Client: My target is a bacterial putative redox-active protein of the C_GCAxxG_C_C family: MNERIKKAVENYTSGYNCAQSILCAYSSTIGMTESEAYRLAEGFGSGMGGLQETCGAVSGMFTVLSYLNSDGTPGSKKTRGITYKKVRDSAGKFKDLYGSLICREILLNNDGIGCVKKVEDAAKILELFLADSQKDKVSPSEKAVNE

The starting antibody Fv is: VH: DVQLQESGPSLVKPSQTLSLTCSVTGDVSSIDQVSWIRKFPGNRLEYMGYVTIIGFTNYNPSLKSRISITRDTSKNQYYLDLNSVTTEDTATYYCANAELDYWGQGTLVTVSA VL: DIVLTQSPATLSVTPGNSVSLSCRASQSVGRWLHWYQQKSHESPRLLIKYASKLESGIPSRFSGSGSGTDFTLSINSVETEDFGMYFCQQSDRYPFTFGGGTKLEIK

A model of the two together, with the target as the first chain:
């Protein structure tokens, strides 16, 4: 089991909610402190504030994918289509496992599957997308010598 | 198990650029960010900044005009460049992972005329 | 930047006795405070993370407590291998910062 996946599972068993478990495990990859990630994700646990809507592991997964793929440029739409596609693709993989993205529907469709397994599976899905991102070219700043 | 190791010159002249390499071996897939930290004479530690495996960077504001941290993912190498060094940049330089639980052995860099 | 102030600067102890090392943050860092040991000619070694979580492989005589601005590292029944430098470090916000260190030495 990959260290990020292990961290996500450990976060949940240490008292993080599902969304915090995912986002905190990937915070260092996307350049966010774990403290910022913990605060950002808190409201998305238990299907967003306990409403049992979108699963917190799914919300965490989508947040990581947004950071991985967005160029962060105000007014730009260059990365929106790619980001939406990756979100949709990841959602499809999660639905293949659980039949839904919605917390209350997952509970109805899946006997005894706890949130820890959903956290683990969301992290496994993220690893597929992270592998693609690591294929980026060396940036110009990576070759500075004798400056 | 992952290993980090710093390499580079041990002596740099004032006004030159200090350039160091962090080589990552072993379980390289466990690294998602590499940080650079330095320890001055007198045991003061300073966090210099990081680069993530996807290229995001953040630099200590005290260094931001002089520092560049880069990576080459195909070589599992991470680089520190510190421009326009002075004798005050004499320190032991470390690379570490994001959680700062895996550190290189450190390399002493002396800035002297 | 968040300033971490460690006290005392030097702590002399006879092996077998217990000690406490202090770290005070200039503003709250919650529980995003970690403790390191560094012996001569070695890299820092993580002992405690999140103020109180003992790192795997660290002897149970080490413990941490506190939150917000005041933190304590305790070593119960100090052993000879425990002598060296101890640093606290905050990860609540960038840049991460370290305390000035406490030297633990034999009395």
């Amino acid at each position: 089991m990959n260290e990020r996946i292990k961290k996500a599972v450990e976060n949940y068993t240490s008292g993080y909610n599902c969304a915090q478990s995912i986002l905190c495990a990937y915070s260092s990859t996307i350049g966010m402190t774990e403290s910022e990630a913990y605060r950002l994700a808190e409201g998305f646990g238990s299907g967003m504030g306990g409403l049992q809507e979108t699963c917190g592991a799914v919300s965490g997964m989508f947040t990581v994918l947004s950071y991985l793929n967005s160029d962060g440029t105000p007014g730009s739409k260059k990365t929106r289509g790619i980001t939406y596609k990756k979100v949709r693709d990841s959602a499809g993989k999660f639905k293949d496992l659980y039949g839904s993205l919605i917390c209350r529907e997952i509970l109805l469709n899946n006997d005894g599957i706890g949130c820890v397994k959903k956290v683990e599976d969301a992290a496994k899905i993220l690893e597929l997308f992270l592998a693609d991102s690591q294929k980026d070219k060396v940036s110009p700043s990576e070759k500075a010598v004798n400056e | 198990d992952v290993q980090l190791q710093e390499s580079g010159p041990s002596l740099v002249k004032p006004s030159q650029t200090l350039s160091l390499t962090c080589s990552v071996t072993g379980d390289v897939s466990s690294i998602d960010q590499v940080s650079w930290i330095r320890k001055f004479p007198g045991n003061r530690l300073e966090y210099m900044g990081y680069v993530t495996i996807i290229g995001f960077t953040n630099y200590n504001p005290s260094l931001k005009s002089r520092i560049s941290i880069t990576r080459d993912t195909s070589k599992n190498q991470y680089y520190l460049d510190l421009n326009s060094v002075t004798t005050e940049d004499t320190a032991t330089y470390y690379c570490a992972n994001a959680e700062l639980d895996y550190w290189g052995q450190g390399t002493l860099v002396t800035v002297s005329a | 930047d968040i300033v971490l102030t460690q006290s005392p600067a030097t702590l002399s102890v006879t092996p077998g006795n217990s000690v406490s090392l202090s770290c005070r943050a200039s503003q709250s860092v919650g529980r995003w405070l970690h403790w390191y040991q560094q012996k001569s000619h070695e890299s820092p070694r993580l002992l405690i993370k999140y103020a109180s979580k003992l790192e795997s492989g660290i002897p149970s005589r080490f413990s941490g407590s506190g939150s917000g601005t005041d933190f304590t590292l305790s070593i119960n029944s100090v052993e000879t291998e425990d002598f060296g430098m101890y640093f606290c470090q905050q990860s609540d916000r960038y840049p991460f910062t370290f305390g000035g260190g406490t030297k633990l030495e034999i009395k």

How does it sit?

Consultant: All structures and outcomes here are computed, with no measurement behind them. Numbering is sequential along each chain; antibody residues are marked heavy or light.

Heavy Asp32 and Gln33 hydrogen-bond around target Ser28, while heavy Ile53, Ile54 and Phe56 cover a largely nonpolar patch including target Ile30, Leu68 and Leu130. Light Trp32, Tyr50, Asp92 and Tyr94 meet the target between Thr33 and Arg39.

Client: What does the first round, light Y94F, do?

Consultant: It is predicted to weaken binding greatly. The tyrosine rests against target Thr33, and the variant cannot be placed reliably. The hydroxyl may matter, though that contact doesn't explain why.

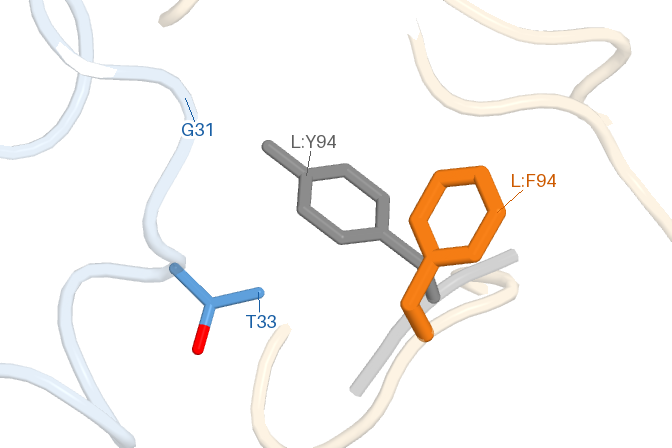
Light Y94F near target Gly31 and Thr33, with the old side chain gray, the new orange and the target blue. In every panel, a dashed line is a polar contact in that particular model; the text goes by what most predictions agree on, which may be fewer bonds.

Client: And heavy S30I + light D92S + light Y94W?

Consultant: That ranks far lower, with no dependable pose. Heavy Ser30 only grazes target Glu3, but light Asp92 bonds to target Ser35 and Arg39. Losing its charge, or disturbing light Tyr94 again, could be responsible.

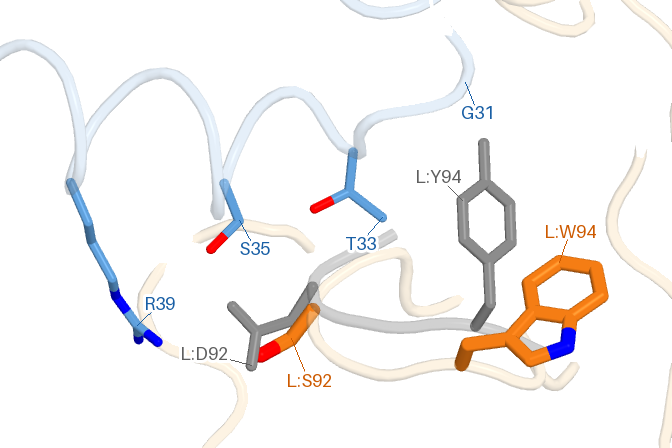
Light D92S + Y94W laid onto the earlier pose, near target Thr33, Ser35 and Arg39.

Client: What about heavy S30Y alone?

Consultant: The modelled interface improves. Tyrosine lies against target Glu3 and hydrogen-bonds to it, apparently spanning a gap too wide for serine. This becomes the parent sequence.

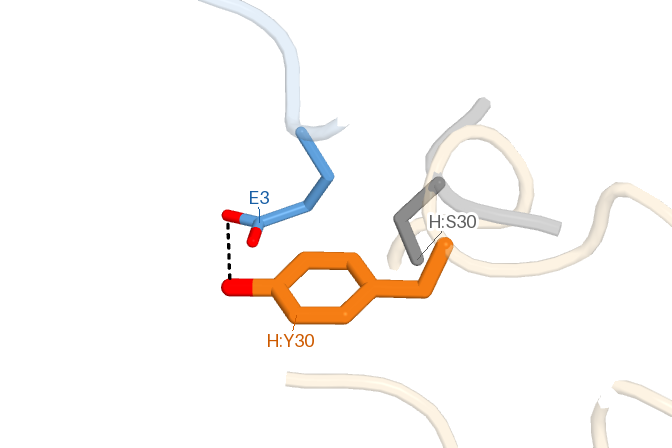
Heavy S30Y beside target Glu3.

Client: How does heavy Y30R + light D92E fare?

Consultant: Predicted affinity decreases. Arginine trades the hydrogen bond to target Glu3 for a salt bridge, and glutamate keeps the bonds to target Ser35 and Arg39. These contacts leave the decline unexplained.

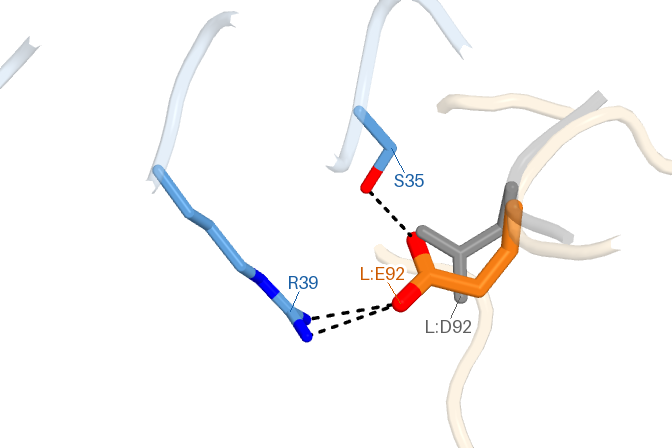
Light D92E with target Ser35 and Arg39.

Client: And heavy I54F?

Consultant: It underperforms badly in silico. Isoleucine nestles against target Ile30 and Leu68, whereas phenylalanine yields no trustworthy pose. The rigid ring probably fits this patch poorly.

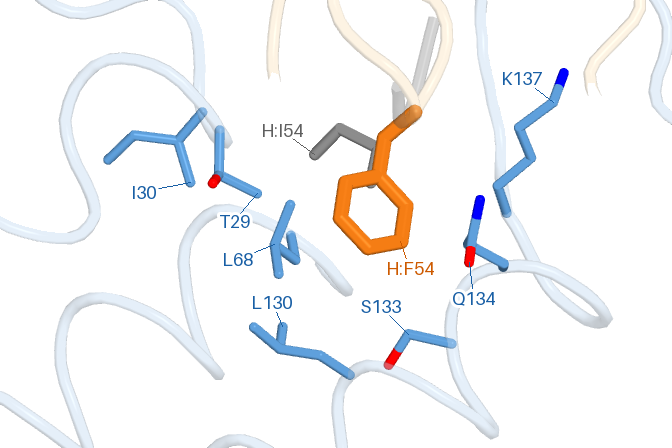
Heavy I54F among target Ile30, Leu68 and Leu130.

Client: What comes of heavy F56R + E99Y?

Consultant: The pair is predicted to strengthen binding and joins the parent sequence. Where phenylalanine leans on target Ile30, arginine hydrogen-bonds to the backbone of target Ile30 and Tyr67. Glutamate hardly reaches target Lys7, but tyrosine contacts target Lys7 and Glu34 and bonds to Ser28. Either replacement could supply the gain.

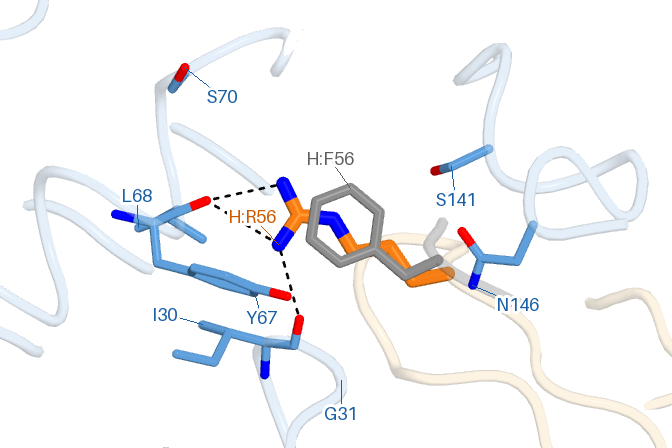
Heavy F56R near target Ile30, Tyr67 and Leu68.

Client: Heavy Y50R + light Y50F?

Consultant: The modelled interface deteriorates. Arginine adds a backbone hydrogen bond to the existing contact with target Gly31, but phenylalanine cannot keep light Tyr50's bonds to target Lys7 and Glu34. The missing hydroxyl is a plausible cost.

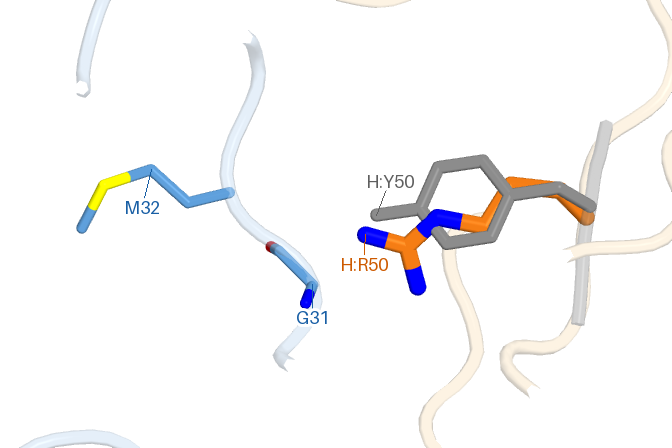
Heavy Y50R beside target Gly31 and Met32.

Client: How about heavy Y30I + G55T?

Consultant: The ranking is essentially unchanged, so the parent sequence stays. Isoleucine touches target Glu3 without tyrosine's hydrogen bond, and heavy position 55 has no stable contact either way. The pose shifts, perhaps balancing losses with gains elsewhere.

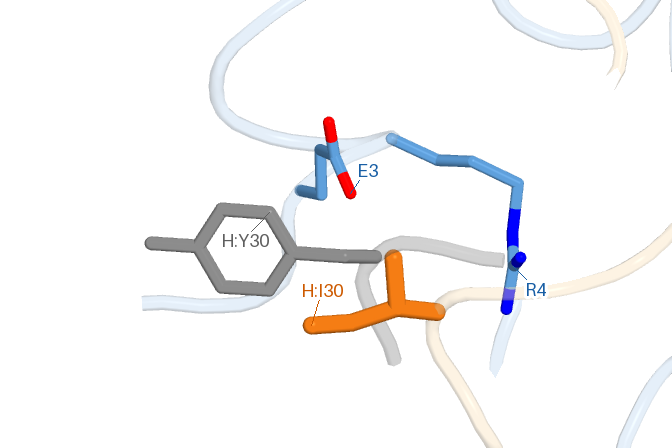
Heavy Y30I with target Glu3 and Arg4.

Client: And heavy T57Q?

Consultant: Predicted affinity holds about level, and the replacement is not kept. Threonine merely brushes target Val145 and glutamine finds no lasting partner, suggesting little is at stake here.

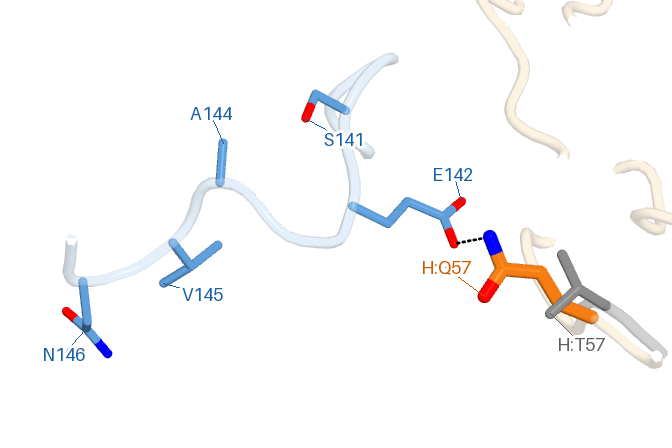
Heavy T57Q near target Glu142 and Val145.

Client: What does heavy I53Q + I54R do?

Consultant: It ranks lower. Glutamine gives up isoleucine's packing against target Thr29, although arginine still touches target Leu68. Heavy Gln33 and Thr52 also lose bonds to the target backbone. Polar side chains may suit this patch less well.

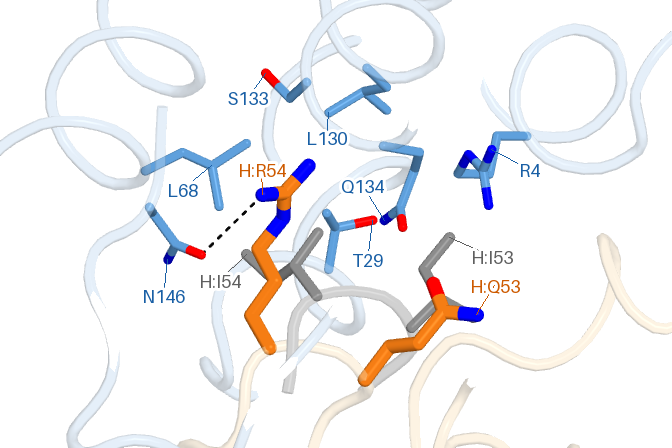
Heavy I53Q + I54R near target Thr29, Leu68 and Gln134.

Client: Light S91Y?

Consultant: This is predicted to weaken binding. Serine skims target Thr33 and Ser35. Tyrosine reaches target Glu34, but heavy Tyr99 loses that same contact and light Asp92 loses its salt bridge, so the added bulk seems to unsettle its neighbours.

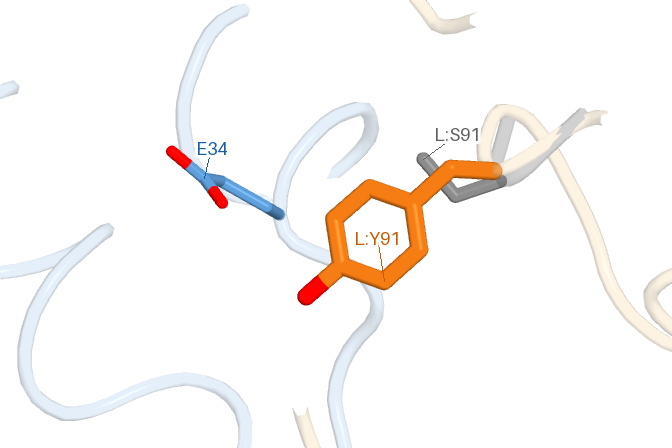
Light S91Y beside target Glu34.

Client: What about heavy G55K + Y99N?

Consultant: It underperforms in silico. Lysine, like glycine, finds no consistent partner, while asparagine forfeits tyrosine's contacts with target Lys7, Ser28 and Glu34. It is probably too short to reach them.

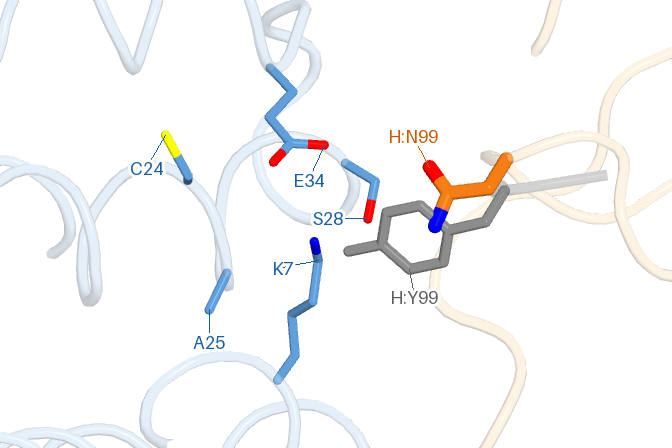
Heavy Y99N with target Lys7, Ser28 and Glu34.

Client: And heavy D32N + G55H?

Consultant: Predicted affinity increases, making this the parent sequence. Asparagine exchanges aspartate's salt bridge to target Arg4 for a hydrogen bond and still bonds to target Ser28. Histidine, unlike glycine, just reaches target Gln134, which heavy Ile53 and Arg71 now also contact. The two contributions cannot be separated.

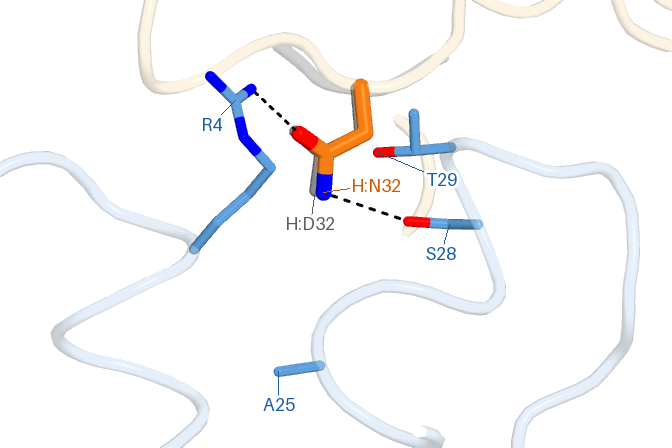
Heavy D32N among target Arg4, Ser28 and Thr29.

Client: How does heavy S29I + H55G + Y99D do?

Consultant: The modelled interface deteriorates sharply, and the pose moves. Isoleucine loses serine's contact with target Asn2, and glycine leaves target Gln134. Aspartate forms a salt bridge with target Lys7, which may be poor compensation for tyrosine's broader contacts.

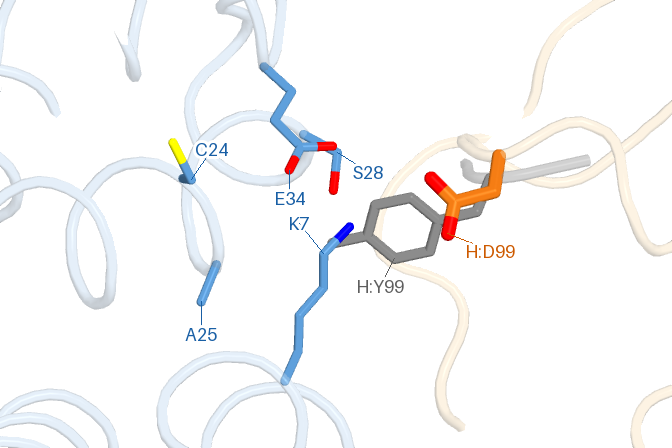
Heavy Y99D near target Lys7, Ser28 and Glu34.

Client: Heavy N32D + Y99E?

Consultant: Restoring these starting residues ranks lower. They form salt bridges with target Arg4 and Lys7, but tyrosine's packing and its bond to target Ser28 disappear. Pairing charges appears insufficient here.

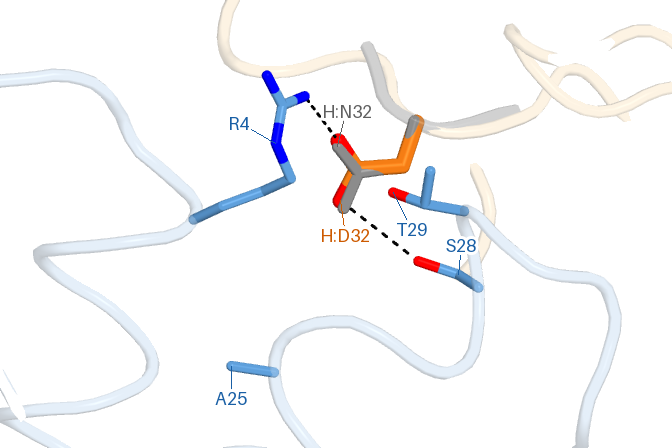
Heavy N32D with target Arg4, Ser28 and Thr29.

Client: What of heavy I31L + Y99W?

Consultant: Predicted affinity falls. Leucine, like isoleucine, scarcely meets target Arg4. Tryptophan lies against target Glu3 and Lys7, giving up Glu34 and Ser28, which suggests that an aromatic ring alone does not substitute for tyrosine.

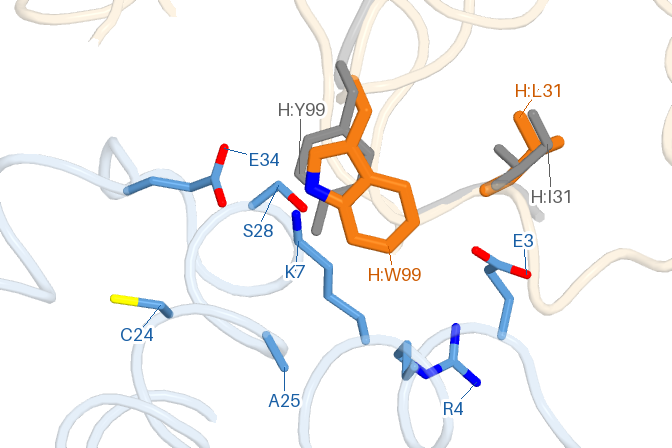
Heavy I31L + Y99W near target Glu3, Arg4, Lys7 and Glu34.

Client: And a round with heavy V28P + S29T + H55G?

Consultant: It outperforms the parent sequence in silico and is kept. Threonine retains serine's contact with target Asn2 and adds a hydrogen bond to the backbone of target Glu3. Proline grazes target Arg4, where valine has no stable contact, and might stiffen the loop. Glycine drops histidine's faint touch on target Gln134. No single replacement can be credited.

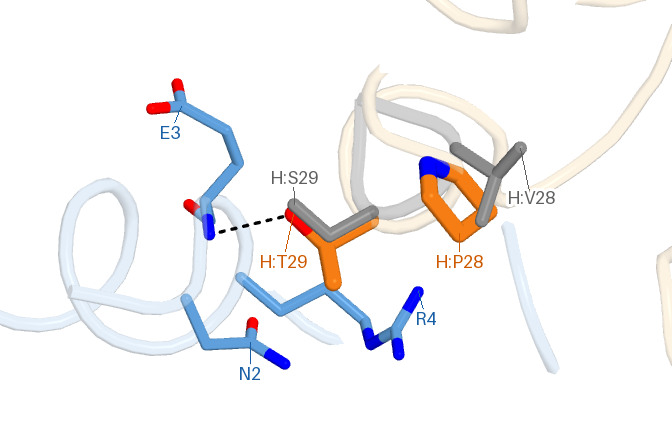
Heavy V28P + S29T beside target Asn2, Glu3 and Arg4.

Client: Which design ranks highest overall?

Consultant: That one, far above the start. It carries heavy V28P + S29T + S30Y + D32N + F56R + E99Y, with the light chain unchanged: VH: DVQLQESGPSLVKPSQTLSLTCSVTGDPTYINQVSWIRKFPGNRLEYMGYVTIIGRTNYNPSLKSRISITRDTSKNQYYLDLNSVTTEDTATYYCANAYLDYWGQGTLVTVSA VL: DIVLTQSPATLSVTPGNSVSLSCRASQSVGRWLHWYQQKSHESPRLLIKYASKLESGIPSRFSGSGSGTDFTLSINSVETEDFGMYFCQQSDRYPFTFGGGTKLEIK

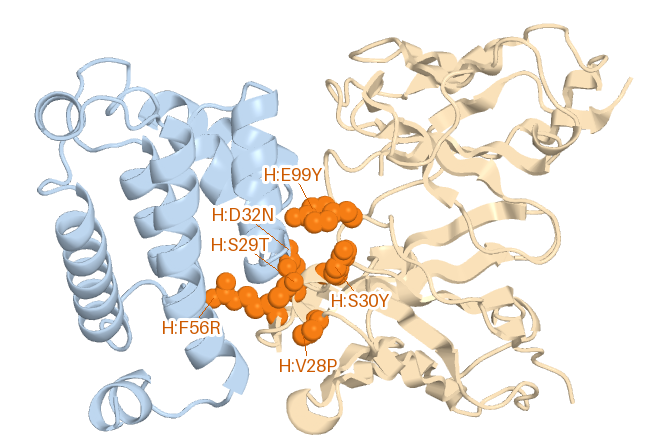
The whole final complex, target pale blue and binder pale orange, with side chains that differ from the start as orange spheres.

Client: So what does this target want from a binder?

Consultant: Around target Glu3, Arg4, Lys7 and Ser28, the predictions favor neutral side chains able to both pack and hydrogen-bond: heavy Thr29, Tyr30, Asn32, Gln33 and Tyr99. Of the kept replacements, only heavy S30Y is supported in isolation. The patch around target Leu68 and Leu130 appears to suit branched, nonpolar heavy Ile53 and Ile54, with heavy Arg56 donating hydrogen bonds to the nearby target backbone. Along target Thr33 to Arg39, they favor keeping light Trp32, Tyr50, Asp92 and especially Tyr94.

They argue against phenylalanine at heavy 54, a bulky ring at light 91 and removing hydroxyls from those light tyrosines. Less certainly, since other replacements come alongside, they disfavor trading heavy Tyr30 or Tyr99 for a salt bridge.